User: What is the target, and where does the binder sit on it?

Expert: It is a LysM peptidoglycan-binding domain-containing protein from Nocardiaceae, possibly just one domain of it. The modelled site spans helices and loops, mixing hydrophobic side chains with acidic and polar ones. Every structure and binding outcome here is computed, not measured.

User: The binder is a nanobody, and numbering is sequential along each chain.

Target: MSKKYKVVSGDTLSGLANRFYGDGSLFMVIAIPNDILNPDFIRVGQVLLIPGLSQKYRVTVGDTLSSVAEQFYGDCSMDALIAAANHLSVNDDLSFGQVLRIPDL

Starting nanobody: QVQLVESGGGLVQAGGSLRLSCAASGITSSIYIMGWYRQAPGKERELVAGISRGGDRTYYADSVKGRFTISRDNAKNTVYLQMNSLKPEDTAVYYCAALSVDPPGRLYWGQGTQVTVSS

Co-folded model of the target and the binder:
Amino acid sequence: MSKKYKVVSGDTLSGLANRFYGDGSLFMVIAIPNDILNPDFIRVGQVLLIPGLSQKYRVTVGDTLSSVAEQFYGDCSMDALIAAANHLSVNDDLSFGQVLRIPDL
Amino acid sequence: QVQLVESGGGLVQAGGSLRLSCAASGITSSIYIMGWYRQAPGKERELVAGISRGGDRTYYADSVKGRFTISRDNAKNTVYLQMNSLKPEDTAVYYCAALSVDPPGRLYWGQGTQVTVSS
């Protein structure tokens, strides 16, 4: 389940990713759904959607990041969000039985 | 590697229009958001407009809403900024920017194109 968060002084996307997910490298999971063009720049008072990361999906035959993104978001270009949540490149092939975290918007 | 080339800048009278273009080349499949910043002399660079890869998510700074329109042509890997009703306050160097998701968070910049609006 996603949450809204109001940016305060001293916040960074990587700091927020560390706080909400325990992993600062997941900062693009926050940047992408908020259309942040420069992830090094967020403003005090800006309201961010913080995706939930509890939803999981087990890869089946023929799945790609694009096809899974289409399934969950209706938008195959959101493959980047799934890739970010799983430390994958958008070009990575998926393995049968692989478990993906699916950001819950 | 991604390279960004801006064009379309120039001198224009107040109230006039300009269309900026930014062509992306290289490994463009990893670009998620493209957009425009601008920087006037003695001021900080500010985000003007942005557009997602799908083209359906756009952002505009309050100072340009209703006057500027961002669009993209995915076949050409090109983003456009249509600037209408230009004001002297819009005078700046305009920079194209692209945010990559592979590697995550890599921001690419163009060299900039000058826009000068005279009264």
């Amino acid at each position: 389940m996603s949450k809204k968060y109001k940016v305060v002084s001293g916040d960074t996307l990587s700091g927020l990713a560390n706080r909400f997910y325990g992993d600062g490298s997941l900062f693009m999971v926050i940047a992408i759904p908020n259309d942040i063009l420069n992830p090094d720049f967020i403003r005090v008072g800006q309201v961010l959607l913080i995706p939930g990361l509890s939803q999981k999906y087990r890869v089946t035959v023929g799945d790609t990041l694009s096809s899974v993104a289409e399934q969950f978001y209706g938008d195959c270009s959101m493959d980047a969000l799934i890739a970010a949540a799983n430390h994958l490149s958008v070009n990575d092939d998926l393995s049968f039985g692989q478990v993906l975290r699916i950001p819950d918007l | 590697q991604v390279q960004l080339v801006e064009s379309g800048g120039g001198l224009v009278q107040a109230g006039g229009s300009l269309r900026l273009s930014c062509a992306a080349s290289g490994i463009t499949s990893s670009i998620y958001i493209m957009g425009w910043y601008r920087q006037a002399p003695g001021k900080e660079r500010e985000l003007v407009a942005g557009i997602s890869r799908g083209g359906d998510r756009t952002y505009y700074a309050d100072s340009v809403k209703g006057r500027f329109t961002i669009s993209r042509d995915n076949a050409k890997n090109t983003v456009y900024l249509q600037m209408n009703s230009l004001k002297p306050e819009d005078t700046a160097v305009y920079y194209c920017a692209a945010l990559s998701v592979d590697p995550p968070g890599r921001l690419y910049w163009g060299q900039g194109t000058q826009v000068t609006v005279s009264s």

Is complex formation favoured or disfavoured by Leu99→Phe + Gly105→Lys?

Expert: Disfavoured, by prediction. In the binder's CDR3, Leu99 rests against target Met28, Leu37 and Pro39, while Gly105 grazes target Phe27, Met28 and Pro39. This candidate has no reliable pose. Added bulk or charge may suit that hydrophobic patch poorly, but either replacement could be responsible. The parent sequence, the best so far, stays unchanged.

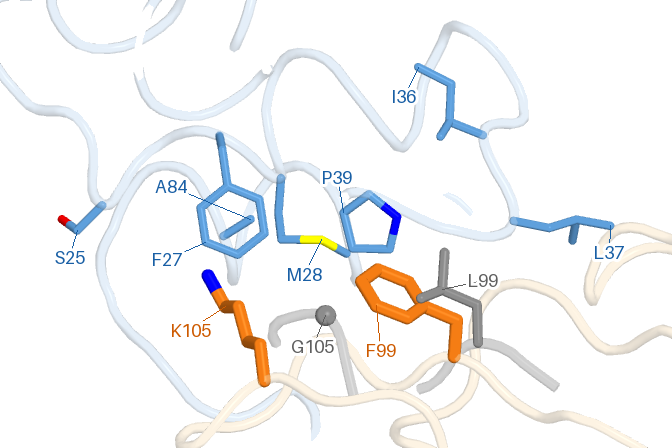
Leu99→Phe + Gly105→Lys, with old side chains gray, new ones orange, and target residues including Phe27, Met28, Leu37 and Pro39 blue. These views use one predicted model apiece and draw its polar contacts as dashes; only those that persist from model to model count as bonds in the text.

User: Predict the outcome of Arg53→Asn + Arg57→Lys on complex formation.

Expert: It is predicted to be disfavoured, so neither is kept. These CDR2 arginines form salt bridges with target Asp79 and Asp35, and hydrogen bonds to the target backbone at Ser77 and Pro33, respectively. The candidate cannot be placed confidently, perhaps because neither substitute reproduces arginine's reach and multiple hydrogen-bond donors.

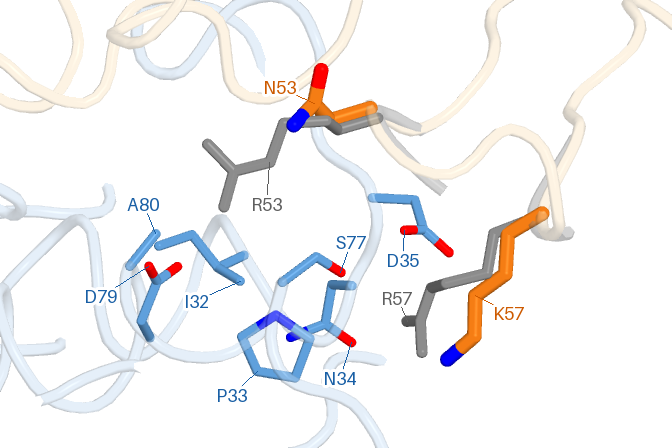
Arg53→Asn + Arg57→Lys laid onto the earlier design's pose, near target Pro33, Asp35, Ser77 and Asp79.

User: Quick sanity check on Ala97→Val: gain, loss, or wash?

Expert: A predicted wash. At the base of CDR3, valine turns a glancing contact with target Leu37 into real packing, without evident benefit. The parent sequence keeps alanine.

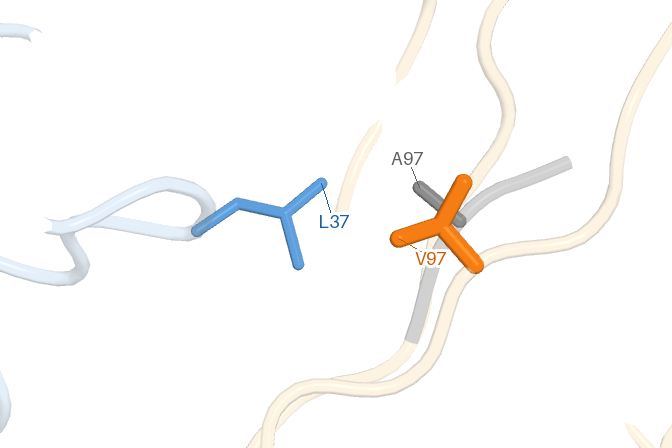
Ala97→Val beside target Leu37.

User: Does Ile33→Met + Asp56→Asn do anything to binding at all?

Expert: Yes, it strengthens predicted binding, and both enter the parent sequence. In CDR1, methionine lies against target Asp35 and Leu37, as isoleucine does. In CDR2, Asp56 sits near the like charge of target Asp75, whereas neutral asparagine hydrogen-bonds to it. Relief of that repulsion is a plausible reason, though neither replacement is tested alone.

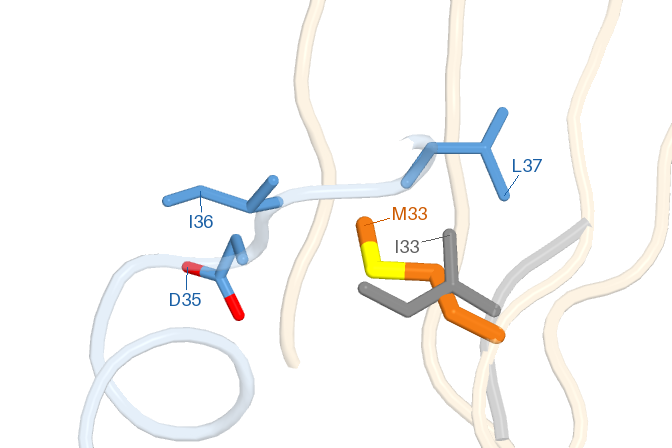
Ile33→Met beside target Asp35, Ile36 and Leu37.

User: Is complex formation favoured or disfavoured by Asn56→Thr + Pro104→Leu?

Expert: Disfavoured in the model, so both are dropped. Threonine loses the hydrogen bond to target Asp75. In CDR3, leucine settles against target Met28, which proline only brushes. That added hydrophobic contact is apparently not enough to carry the pair.

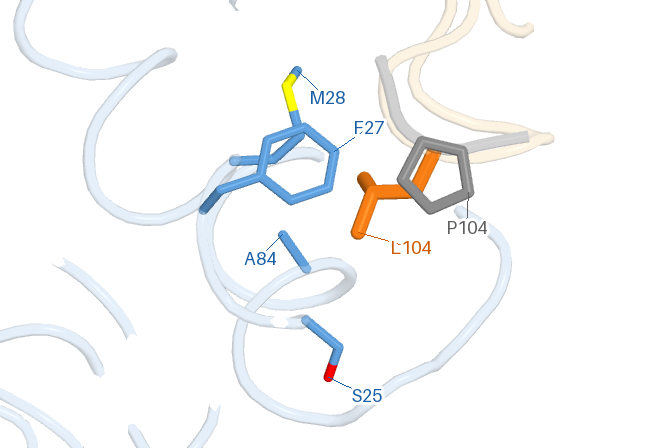
Pro104→Leu near target Phe27 and Met28.

User: What is the predicted outcome of Gly54→Met + Asn56→Tyr?

Expert: Complex formation is predicted to be disfavoured, and the parent sequence stands. In CDR2, methionine adds packing against target Cys76 and Ser77, while tyrosine leans on target Asp75 without the hydrogen bond. Binder Arg53 loses its bond to the target Ser77 backbone, and binder Arg57 its packing with target Asp35, suggesting that the bulk displaces neighbours.

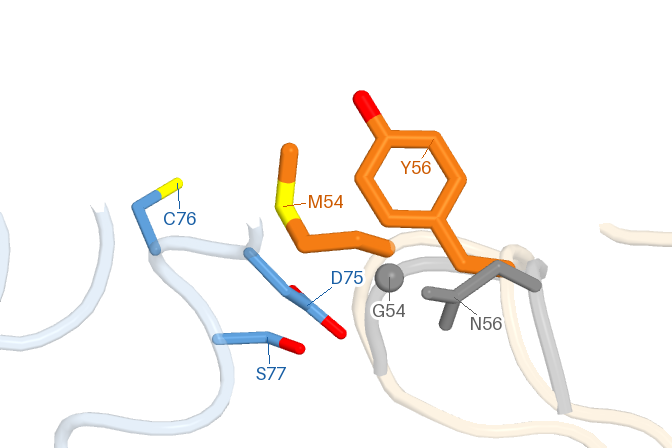
Gly54→Met + Asn56→Tyr beside target Asp75, Cys76 and Ser77.

User: Ser30→Ile + Arg53→Val: gain, loss, or wash?

Expert: A large predicted loss, so neither is kept. CDR1 position 30 stays at the fringe, near target Val90. Short, uncharged valine gives up arginine's salt bridge to target Asp79 and its backbone bond to target Ser77. That is the likelier cause, and new packing between binder Val101 and target Val90 does not compensate.

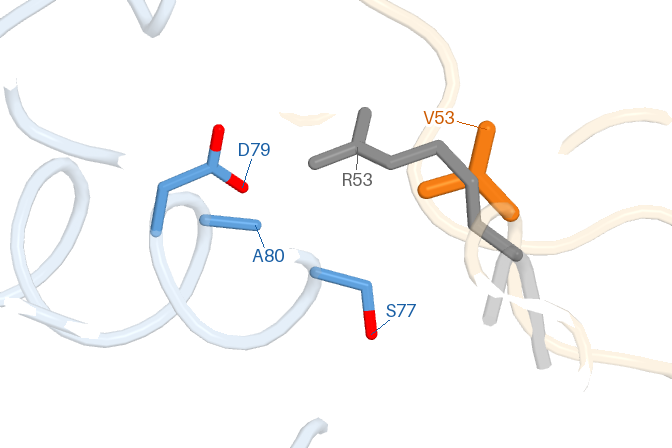
Arg53→Val near target Ser77, Asp79 and Ala80.

User: Does Tyr32→Gln + Arg57→Pro do anything to binding?

Expert: Yes, it is predicted to strengthen it, and this candidate becomes the parent sequence. In CDR1, glutamine keeps tyrosine's contact with target Ile32 but not with Met78 or Ala80. Proline abandons arginine's interactions with target Pro33 and Asp35, and binder Arg53 and Asn56 lose their hydrogen bonds to target Ser77 and Asp75. In exchange, binder Met33, Arg53 and Thr58 gain packing against target Ile36, Ala80 and Asp35, respectively. The loops may seat better, but the contacts alone do not explain the gain.

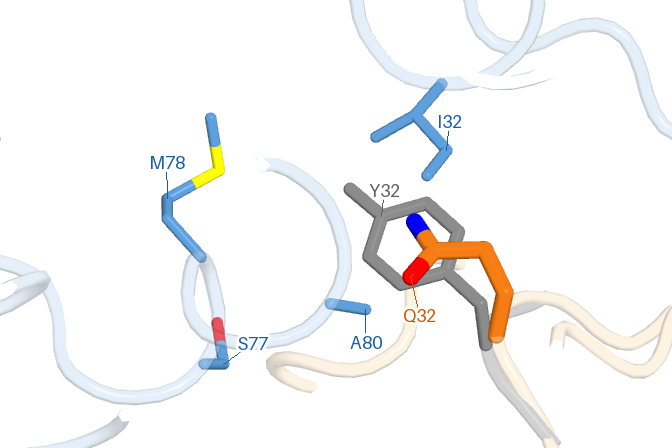
Tyr32→Gln near target Ile32, Met78 and Ala80.

User: Is complex formation favoured or disfavoured by Gln32→Tyr + Met33→Ile?

Expert: Strongly disfavoured, by prediction, so both reversions are discarded. Tyrosine still meets target Ile32, but isoleucine lacks methionine's contact with target Ile36, and binder Arg53 comes off target Ala80. A bulky ring beside a branched side chain may fit this surface less well.

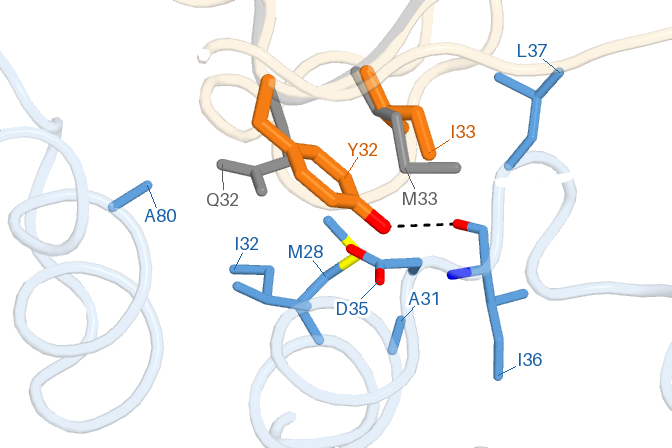
Gln32→Tyr + Met33→Ile near target Ile32, Asp35, Ile36 and Leu37.

User: Predict the outcome of Val101→Ser + Leu107→Asn.

Expert: Complex formation is predicted to be strongly disfavoured, and neither is kept. In CDR3, Val101 covers target Ala80 and Val90, and Leu107 lies against target Leu37 and Asn38. With both made polar, no dependable pose emerges, which suggests that hydrophobic packing matters at one or both positions.

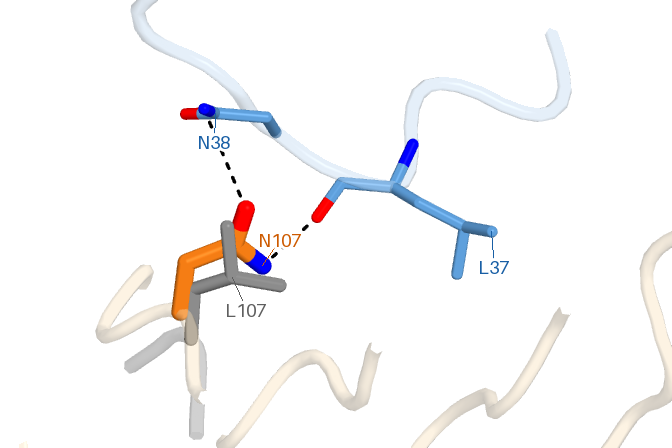
Leu107→Asn beside target Leu37 and Asn38.

User: Quick check on Gln32→Glu: gain, loss, or wash?

Expert: A predicted loss, so glutamine stays. Contact with target Ile32 persists, but binder Arg53 no longer rests on target Ala80. Since glutamine and glutamate are similar in size, negative charge probably fits poorly beside a hydrophobic residue on an already acidic surface.

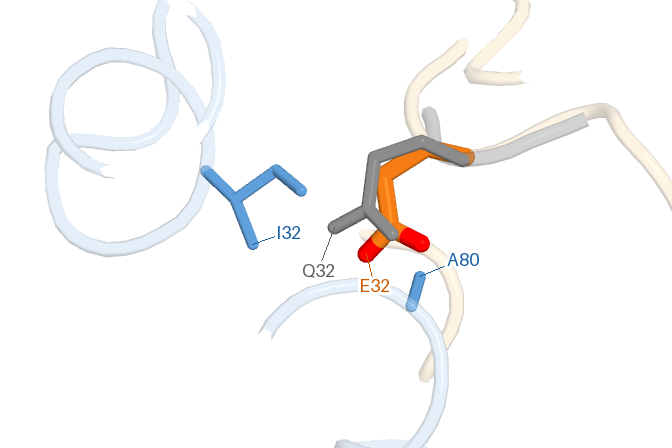
Gln32→Glu near target Ile32 and Ala80.

User: Does Ser52→Asn do anything to binding at all?

Expert: Not really, it is predicted to be neutral. This CDR2 serine has no lasting target contact, and asparagine only just reaches target Asp35. The parent sequence is unchanged.

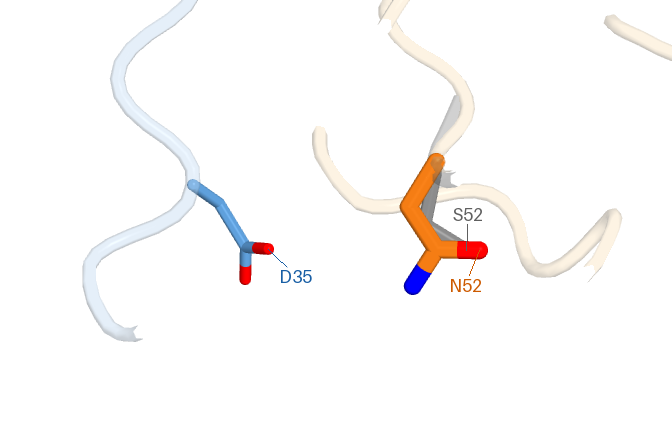
Ser52→Asn near target Asp35.

User: Is complex formation favoured or disfavoured by Ser30→Leu + Ser100→Gly?

Expert: Disfavoured in the prediction, so neither carries forward. Both positions remain marginal, the first near target Val90 and the second, in CDR3, near target Met28. Elsewhere, binder Arg53 regains its backbone bond to target Ser77, but binder Gln32, Met33 and Arg53 lose packing with target Ile32, Ile36 and Ala80, respectively. The effect may be indirect, through loop shape or flexibility.

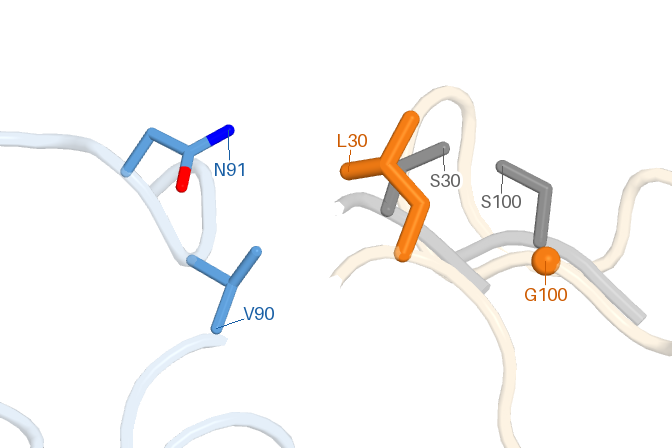
Ser30→Leu + Ser100→Gly, with target Val90 and Asn91.

User: Predict the outcome of Met33→Lys + Pro104→Gly on complex formation.

Expert: It is predicted to be strongly disfavoured, and neither is kept. Lysine gains a salt bridge with target Asp35 but loses methionine's contact with target Ile36. Binder Arg53 also loses packing with target Ser77 and Ala80, and binder Thr58 with target Asp35. Glycine, like proline, only skims target Phe27 and Met28. A charge beside target Leu37 or a looser CDR3 could be responsible.

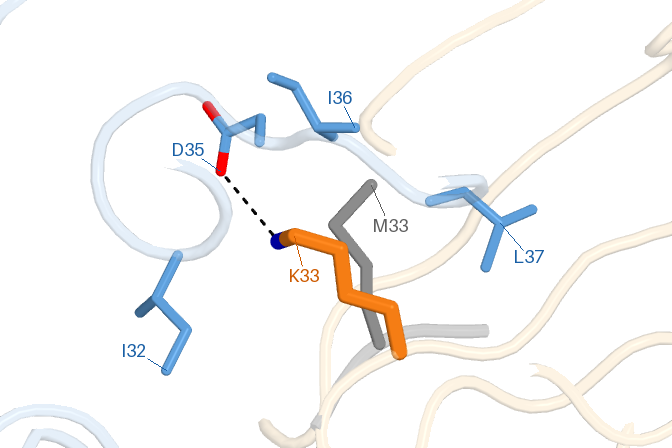
Met33→Lys near target Asp35, Ile36 and Leu37.

User: Quick sanity check on Gln32→Gly: gain, loss, or wash?

Expert: A predicted gain, and glycine joins the parent sequence. The contact with target Ile32 disappears, while binder Arg53 trades packing against target Ala80 for the hydrogen bond to the target Ser77 backbone. Removing the side chain may give that arginine room to adopt a better position.

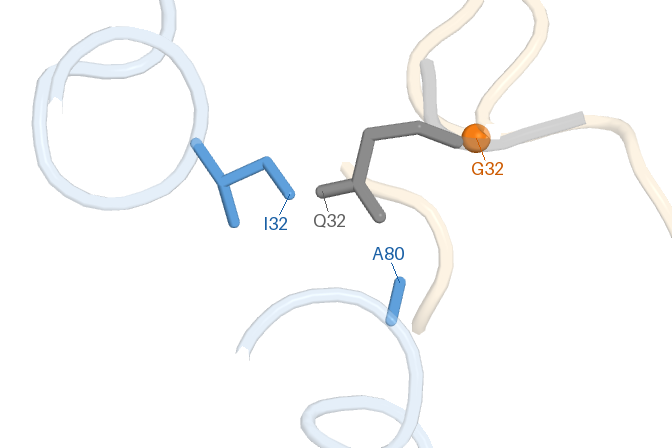
Gln32→Gly near target Ile32 and Ala80.

User: Does Ser29→Asn + Arg53→Lys do anything to binding?

Expert: Yes, it greatly weakens predicted binding, so both are dropped. In CDR1, asparagine preserves serine's hydrogen bond to target Asn91. Lysine still touches target Ser77 but loses the backbone bond there and the salt bridge to target Asp79. Positive charge alone seems unable to replace arginine's geometry.

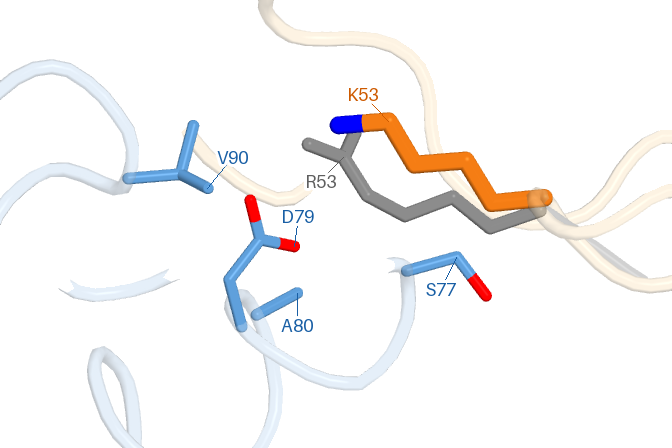
Arg53→Lys near target Ser77, Asp79 and Ala80.

User: Which design is best overall?

Expert: The one carrying Tyr32→Gly + Ile33→Met + Asp56→Asn + Arg57→Pro, which is predicted to be far better than the start.

Its sequence: QVQLVESGGGLVQAGGSLRLSCAASGITSSIGMMGWYRQAPGKERELVAGISRGGNPTYYADSVKGRFTISRDNAKNTVYLQMNSLKPEDTAVYYCAALSVDPPGRLYWGQGTQVTVSS

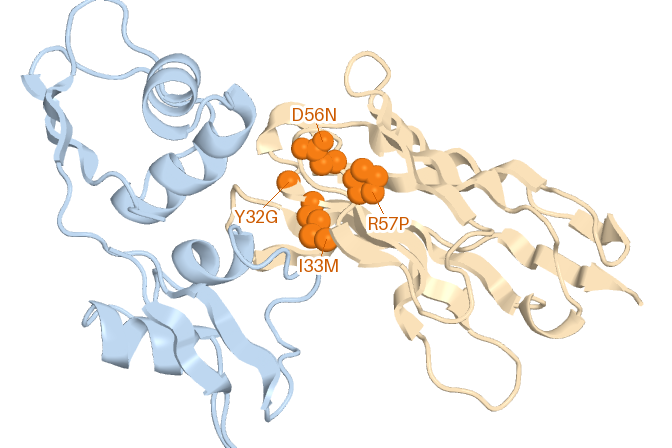
The whole final complex, with the target pale blue, the binder pale orange, and side chains that differ from the start as orange spheres.

User: What does this target want from a binder?

Expert: The predictions favour arginine at binder position 53, engaging target Asp79 and the Ser77 backbone. They also favour hydrophobic cover: binder Met33, Tyr37, Leu99 and Leu107 around target Leu37, and binder Val101 over target Ala80 and Val90. Binder Ser29 and Asp102 add hydrogen bonds to target Asn91 and Ser89.

On the binder, glycine does best of the residues tried at 32, while Met33, Asn56 and Pro57 are supported only by paired replacements. The predictions argue against replacing Arg53, putting negative charge at 32 or probably 56, crowding CDR2, or making the hydrophobic CDR3 contacts polar. An extra contact does not ensure a gain, especially when existing ones are disturbed.